# Nanobody substitutions against a bacterial toxin YdaT domain-containing protein

Target sequence: MEQQIQALKAEVLAWATERGQEYVAIEISRMFFLLNEDIGSVHLHKIEDEEGNADWKSIYNNRQQLFRWLRGDSKASLRNVLALSSAIKAALPAERRARVNGETINYLVSIASKEFAAAISSVLLDDGDMSQRISGAVAALHAIRPHHHRLTTV

Starting nanobody (VHH): QVQLQESGGGLVQAGGSLRLSCAASRSDSILFKVNWYRQPPGMQRELVATIGSLDKTKYADSVKGRFTISRDRARNTVYLQMNSLKPEDTGVYYCNAQVFRTDRPGSEEYWGQGTQVTVSS

Predicted starting complex, target first:
């Protein structure tokens, strides 16, 4: 439980280093409201007004709250991160979410399967994308190799 | 300054498909509500489709079932997939968005310069 929360926090903080804290806060806030989590113990401000305009004060406040909890080690901070865990996982890019869930190999295999299907469709439909699709499928299969040596253990 | 760039327009035969894209020029600009408008020749600009920040969509009656608005959050880009195109879909298509900038309070409305869509019979 606590180890899973630490992995989640680490992936969100790395994501924020890549994309910026405001971007991450906006995406987590969107998932929070989309999943109807606003009736729980943790509250985030709505990030748009009734007309669909961005509410910058709410975005700023959500960013401050979220990153205070993500950096904190108190029981309250950990509880708040746990309460947000579904929204955070939904907001994370698929590869980061797969790492948090221990599913990196499954994610890479799913990408390779999609690229393979796209290459086959291109061949069957005789469209102009075949060479690009084949190259994409090969690259996706190669991305799996570093993880293939995973031991069969729990 | 923020600029919205439309792309994907062109000439297509009736019954064909096109996919329009709308992207912000700055990486620190985040699209919230995004609208697609079109201006047919000699007519006023009309709303075609809307996508909100929670991805709720609305469509003009004339395009329902044929057009799909969508968002790629990772690329900060909004698309308009136009299928079963008709000559009356001809016009200049404009992206209109509420844009949040991280360097100042509030958000502002921006318009793209437009992309021409021509549907031949």
């Amino acid at each position: 439980m606590e180890q899973q929360i630490q992995a989640l926090k680490a992936e969100v903080l790395a994501w924020a280093t890549e994309r910026g804290q405001e971007y991450v806060a906006i995406e987590i806030s969107r998932m929070f409201f989309l999943l109807n989590e606003d009736i729980g113990s943790v509250h985030l401000h709505k990030i748009e007004d009734e007309e669909g305009n961005a509410d910058w004060k709410s975005i700023y406040n959500n960013r401050q709250q979220l990153f205070r909890w993500l950096r904190g080690d108190s029981k309250a901070s950990l509880r708040n991160v746990l309460a947000l865990s579904s929204a955070i996982k939904a907001a994370l890019p698929a590869e980061r979410r797969a790492r948090v869930n221990g599913e990196t190999i499954n994610y890479l295999v799913s990408i390779a399967s999609k690229e393979f299907a796209a290459a086959i469709s291109s061949v069957l439909l005789d469209d102009g994308d075949m060479s690009q699709r084949i190259s994409g499928a090969v690259a996706a299969l190669h991305a799996i190799r570093p993880h293939h040596h995973r031991l069969t253990t729990v | 300054q923020v600029q919205l760039q439309e792309s994907g327009g062109g000439l297509v035969q009736a019954g064909g498909s096109l996919r329009l894209s709308c992207a912000a020029s700055r990486s620190d600009s985040i699209l919230f509500k995004v609208n697609w408008y079109r201006q047919p020749p000699g007519m006023q600009r009309e709303l075609v489709a809307t996508i909100g920040s929670l991805d709720k969509t609305k469509y003009a009656d004339s395009v329902k079932g044929r057009f799909t608005i969508s968002r790629d959050r990772a690329r900060n880009t909004v698309y308009l997939q136009m299928n079963s195109l008709k000559p009356e879909d001809t016009g200049v298509y404009y992206c209109n968005a509420q844009v949040f900038r991280t360097d100042r309070p509030g958000s502002e409305e921006y318009w793209g310069q437009g992309t021409q869509v021509t549907v031949s019979s």

The site on this YdaT domain-containing protein has two parts. Its helices present Y23, I26, F33, L34, W56 and I59 among the charged R19, E22, E27 and R30, while an acidic loop runs from I47 to A54. The nanobody meets the site with all three CDRs and framework residue R73. Numbering is sequential along each chain and follows no antibody scheme.

All structures and outcomes here are computed predictions, and none has been tested experimentally. Each variant is compared with the parent sequence, the best design up to that point.

## F32P

F32P in CDR1 is predicted to be very harmful. The phenylalanine lies against target I26, I47, A54 and I59, and with proline the complex cannot be modelled reliably. Proline probably leaves this hydrophobic patch unfilled and may also distort the loop. F32 stays.

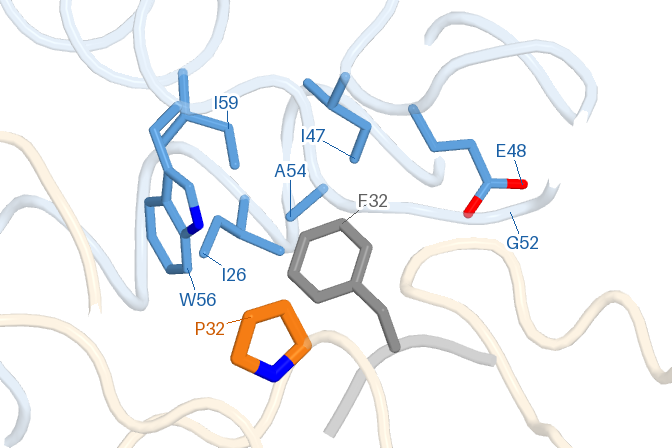
F32P beside target I26, I47, A54 and I59, with the old side chain in gray, the new one in orange and target residues in blue. Only one of the repeated predictions is pictured each time, with dashes for its possible hydrogen bonds; a bond that most other predictions lack is treated as absent in the text.

## K33R + G106L

K33R in CDR1 with G106L in CDR3 scores level with the parent sequence. Like lysine, arginine hydrogen-bonds to the backbone of target E51 and touches target G52, and it adds a hydrogen bond to target N53. Binder G106 only grazes target W56, and leucine finds no lasting partner. Neither substitution is kept.

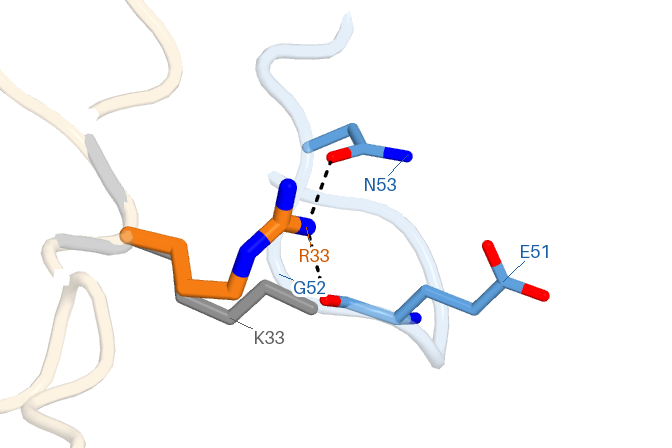
K33R with target E51, G52 and N53.

## K33E

K33E is strongly disfavored by the calculation. Where lysine bonds to the backbone of target E51, glutamate yields no dependable binding arrangement. A likely cause is repulsion from the target loop, which carries E48, D49, E50 and E51. Lysine is retained.

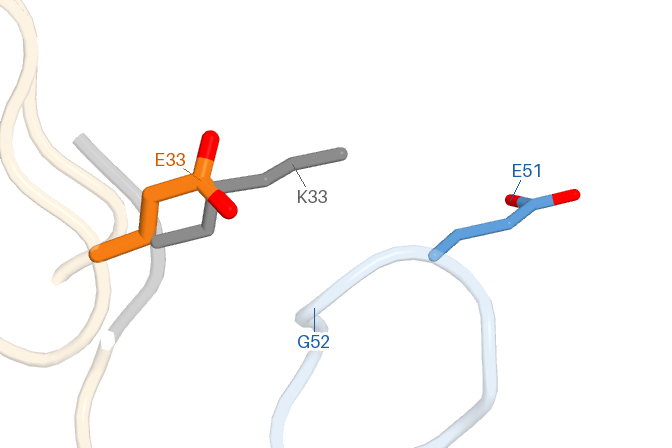
K33E with target E51 and G52.

## S53W

S53W in CDR2 is predicted to be harmless but brings no gain. Serine hydrogen-bonds to target E48, whereas tryptophan bonds to it through the backbone and spreads over target I26, R30, I47 and E48. The position appears to have room for bulk without needing it, and the variant is set aside.

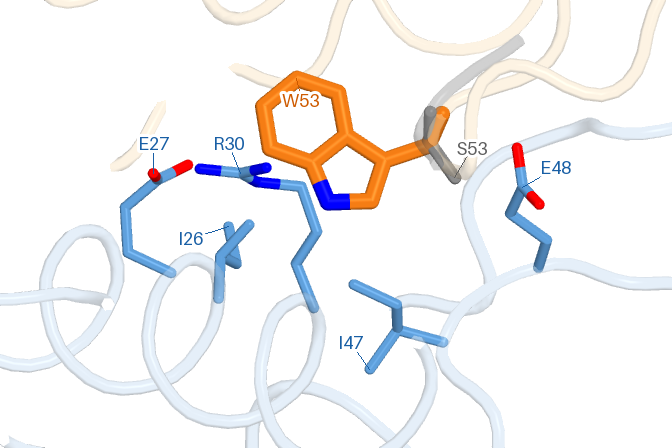
S53W among target I26, R30, I47 and E48.

## S107D

S107D in CDR3 is expected to enhance affinity. Serine only brushes target A54, while aspartate rests against target W56 and hydrogen-bonds to it, plausibly accepting the indole NH. Elsewhere, binder F32 trades target I47 for W56, binder P105 leaves W56, and binder I30 and L54 reach target E27 and K46, respectively. S107D enters the parent sequence.

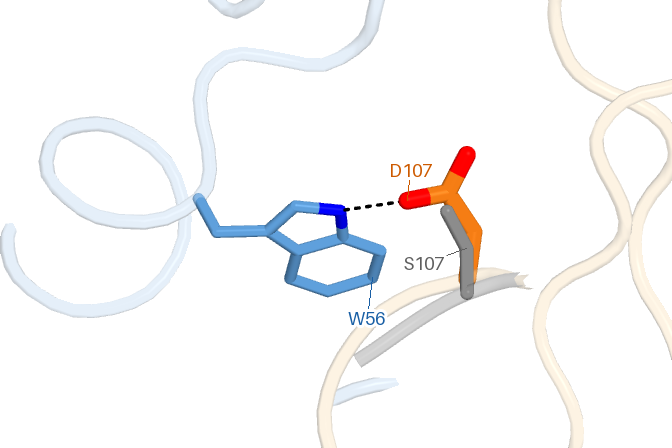
S107D beside target W56, with the old binder overlaid on the new pose.

## S29V

The predicted effect of S29V in CDR1 is positive. Serine skims target R19 and Y23, and valine skims only Y23, so its own contacts do not explain the gain. Neighboring binder D28 now meets target R19, which may reflect a better-placed loop. S29V is carried forward.

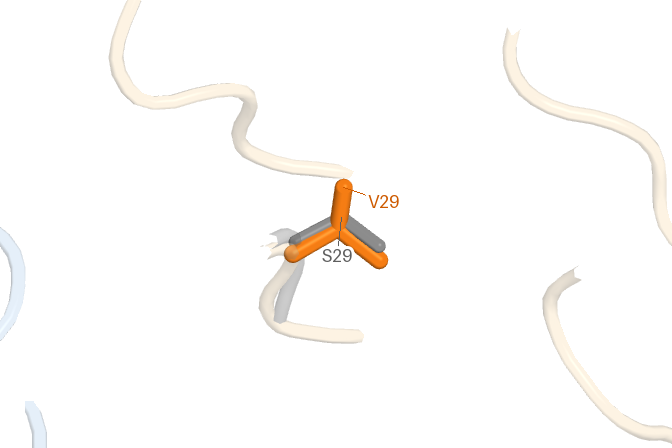
S29V, with no target residue near enough to be drawn.

## S53A

S53A leaves predicted affinity about unchanged. Alanine keeps the backbone hydrogen bond to target E48 but gives up serine's side-chain bond to it and the backbone bond to target R30. The hydroxyl therefore seems dispensable. The parent sequence stays as it is.

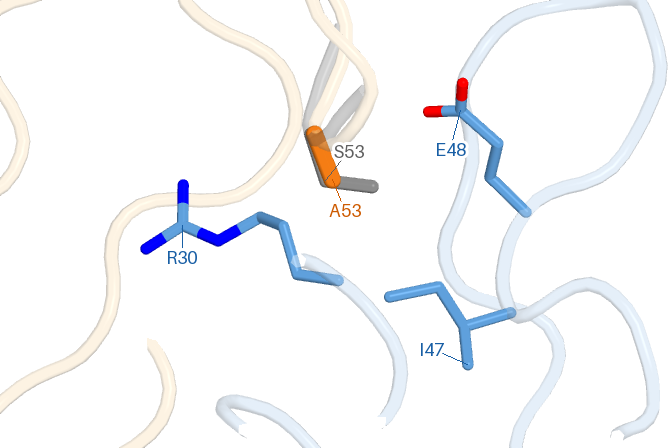
S53A with target R30, I47 and E48.

## V29I + I30V

Together, V29I and I30V in CDR1 score far below the parent sequence. Position 29 remains marginal, grazing target R19 in place of Y23. Binder I30 covers target Y23, I26 and E27, but the shorter valine reaches only Y23, and binder F32 also loses target W56. Thinner packing on the helix is a plausible cause, although the pair does not isolate either substitution. Both are dropped.

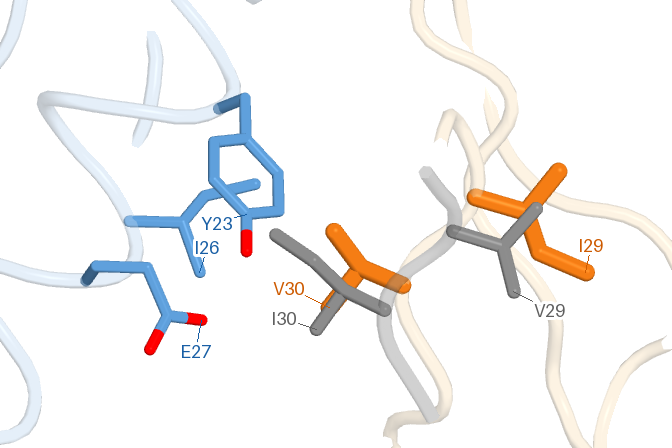
V29I + I30V near target Y23, I26 and E27.

## D55I

The calculation is indifferent to D55I in CDR2. Either side chain lies against target L34, and isoleucine adds a backbone hydrogen bond to target E48. Binder S53 meanwhile exchanges its side-chain bond to E48 for bonds to the backbone of target G52 and A54. These changes may offset one another, and D55 remains.

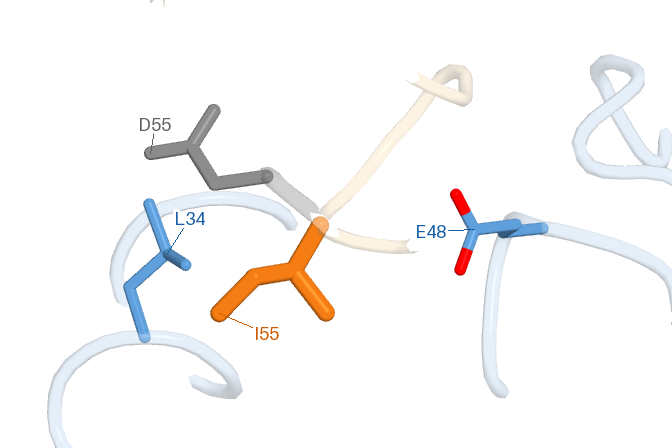
D55I with target L34 and E48.

## G52S + S53L

The CDR2 pair G52S + S53L is predicted to be helpful. Glycine scarcely meets target E48, but the new S52 hydrogen-bonds to it. Binder L53 keeps a backbone bond to E48 and settles against target R30 and I47, while binder K56 gains a bond to the backbone of target E50. Moving the hydroxyl back one position may preserve the polar contact while freeing position 53 for packing, though neither substitution is tested alone. Both join the parent sequence.

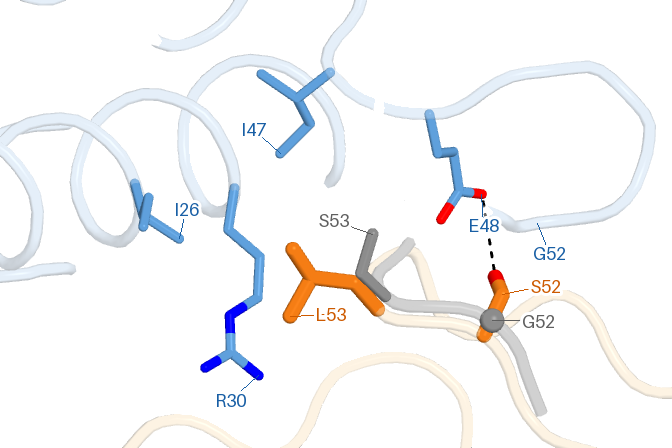
G52S + S53L with target I26, R30, I47, E48 and G52.

## S27A + F100W

S27A in CDR1 with F100W in CDR3 is expected to reduce affinity sharply. Alanine loses the backbone hydrogen bond to target R19. Binder F100 sits among target E22, Y23, I26 and W56, whereas tryptophan lies against target N53 and makes a backbone bond to W56. The nanobody shifts, and its I30 comes away from target Y23 and I26. The larger ring may not fit, but S27A could share the blame. Neither is adopted.

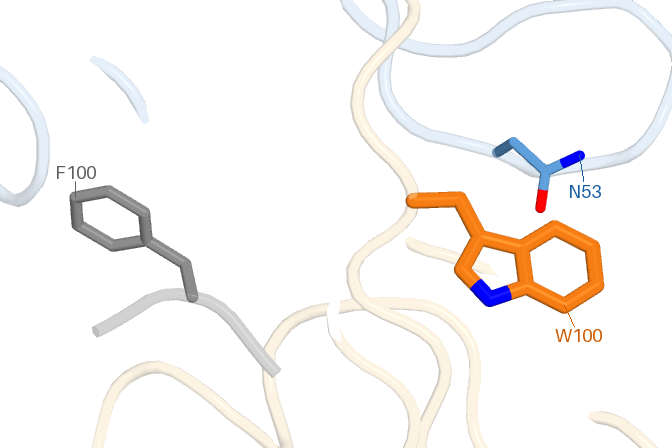
F100W beside target N53, with the old binder overlaid on the new pose.

## D28N

D28N in CDR1 has a neutral predicted effect. Asparagine contacts target R19 as aspartate does, which suggests that the negative charge is not essential. Binder K56 loses its bond to the backbone of target E50 at no evident cost. The parent sequence keeps D28.

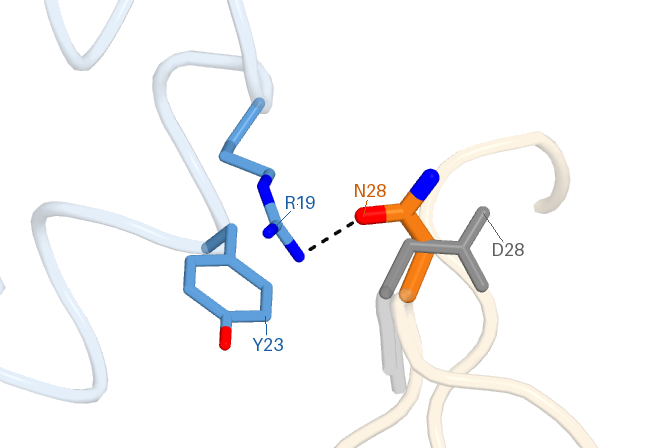
D28N with target R19 and Y23.

## F100R + T102N

The calculation disfavors F100R + T102N in CDR3. Of the phenylalanine's partners, arginine retains only target W56, and asparagine loses threonine's contact with target Y23. The binder moves, and its F32 parts from target I26. A charged side chain probably replaces the phenyl ring poorly on this largely nonpolar surface, but the two effects cannot be separated. The pair is discarded.

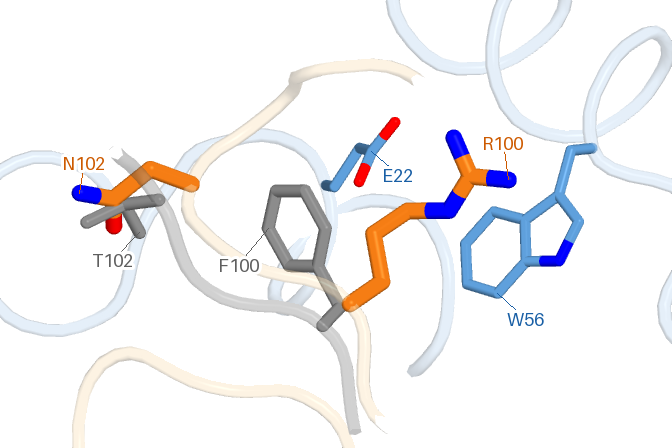
F100R + T102N near target E22 and W56, with the old binder overlaid on the new pose.

## D28V

D28V scores below the parent sequence. Valine holds no stable contact with the target, and binder S27 also loses its backbone bond to target R19. New contacts elsewhere, such as binder Q98 with target N53, apparently do not compensate. Since asparagine is tolerated, lost polarity or valine's branching is a likelier cause than lost charge. D28 stays.

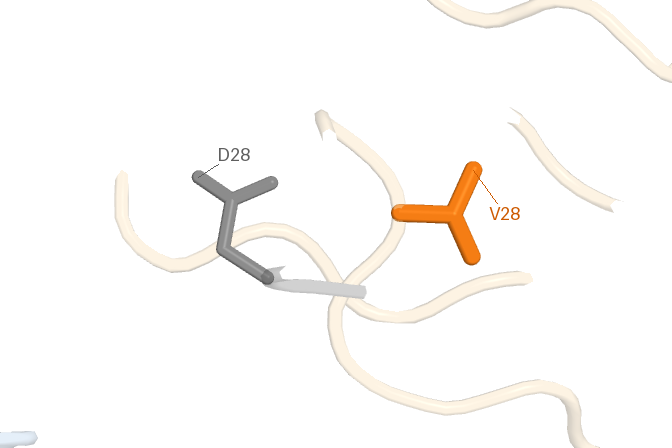
D28V, with the old binder overlaid on the new pose and no target residue close enough to show.

## I30T

I30T in CDR1 is predicted to be harmful. Threonine keeps target Y23 but loses I26 and E27, and binder S27 and D28 let go of target R19. Valine shows the same shortened reach in V29I + I30V, so the length of isoleucine's hydrophobic side chain seems to matter. Isoleucine is retained.

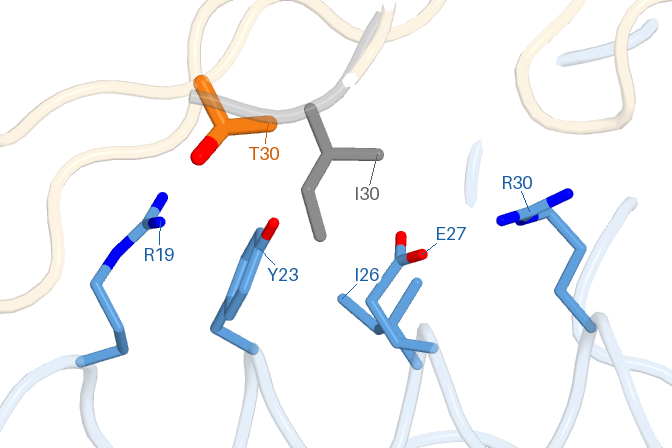
I30T with target R19, Y23, I26, E27 and R30.

## L54E

For L54E in CDR2, the predicted effect is negative. Leucine nestles among target R30, F33, I47 and E48. Glutamate keeps I47 and E48, including the backbone bond, but loses R30 and F33 and brings its charge close to that of E48. Repulsion and lost hydrophobic contact probably combine, and the binder shifts position. The substitution is not kept.

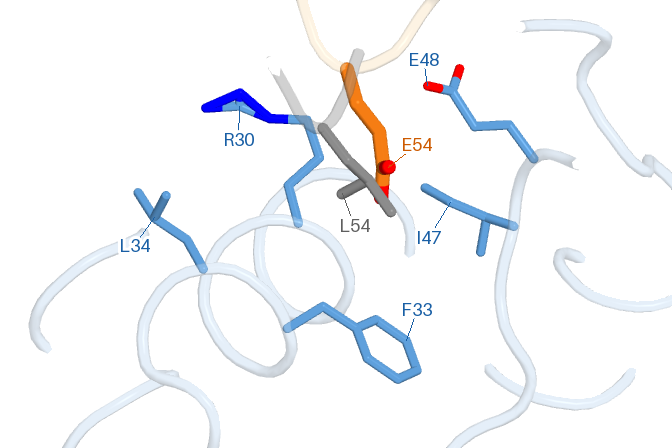
L54E among target R30, F33, L34, I47 and E48.

## Final design: S29V + G52S + S53L + S107D

The best design scores far above the starting nanobody, and its interface is modelled with confidence.

Final sequence: QVQLQESGGGLVQAGGSLRLSCAASRSDVILFKVNWYRQPPGMQRELVATISLLDKTKYADSVKGRFTISRDRARNTVYLQMNSLKPEDTGVYYCNAQVFRTDRPGDEEYWGQGTQVTVSS

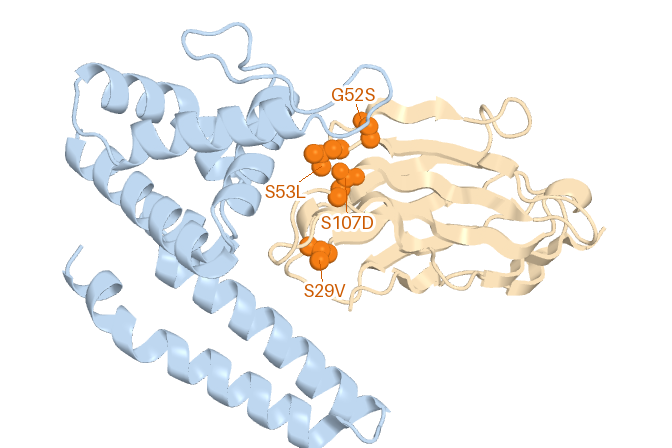
The whole final complex, with the target in pale blue, the binder in pale orange and side chains that differ from the start as orange spheres.

## What this target wants from a binder

The predictions favor a hydrophobic center, with binder I30, F32 and F100 covering the surface formed by target Y23, I26, W56 and I59, and binder L54 against target F33 and I47. Isoleucine suits position 30, leucine 54, and phenylalanine both 32 and 100, although the evidence at 100 comes only from paired substitutions.

Around that center, they favor polar partners: a positive side chain at binder 33 facing the acidic loop, aspartate at 107 for target W56, and aspartate or asparagine at 28 beside target R19. Serine at 52, bonding to target E48, is favored together with leucine at 53. Valine at 29 is predicted to help, perhaps indirectly. Binder R73 forms a salt bridge with target E27, but its importance is untested.

Binder positions 53 and 55 tolerate change, yet added contacts there do not by themselves raise predicted affinity. The calculations argue against glutamate at 33 or 54, proline at 32, valine at 28 and shorter side chains at 30, and they suggest caution with tryptophan or arginine at 100.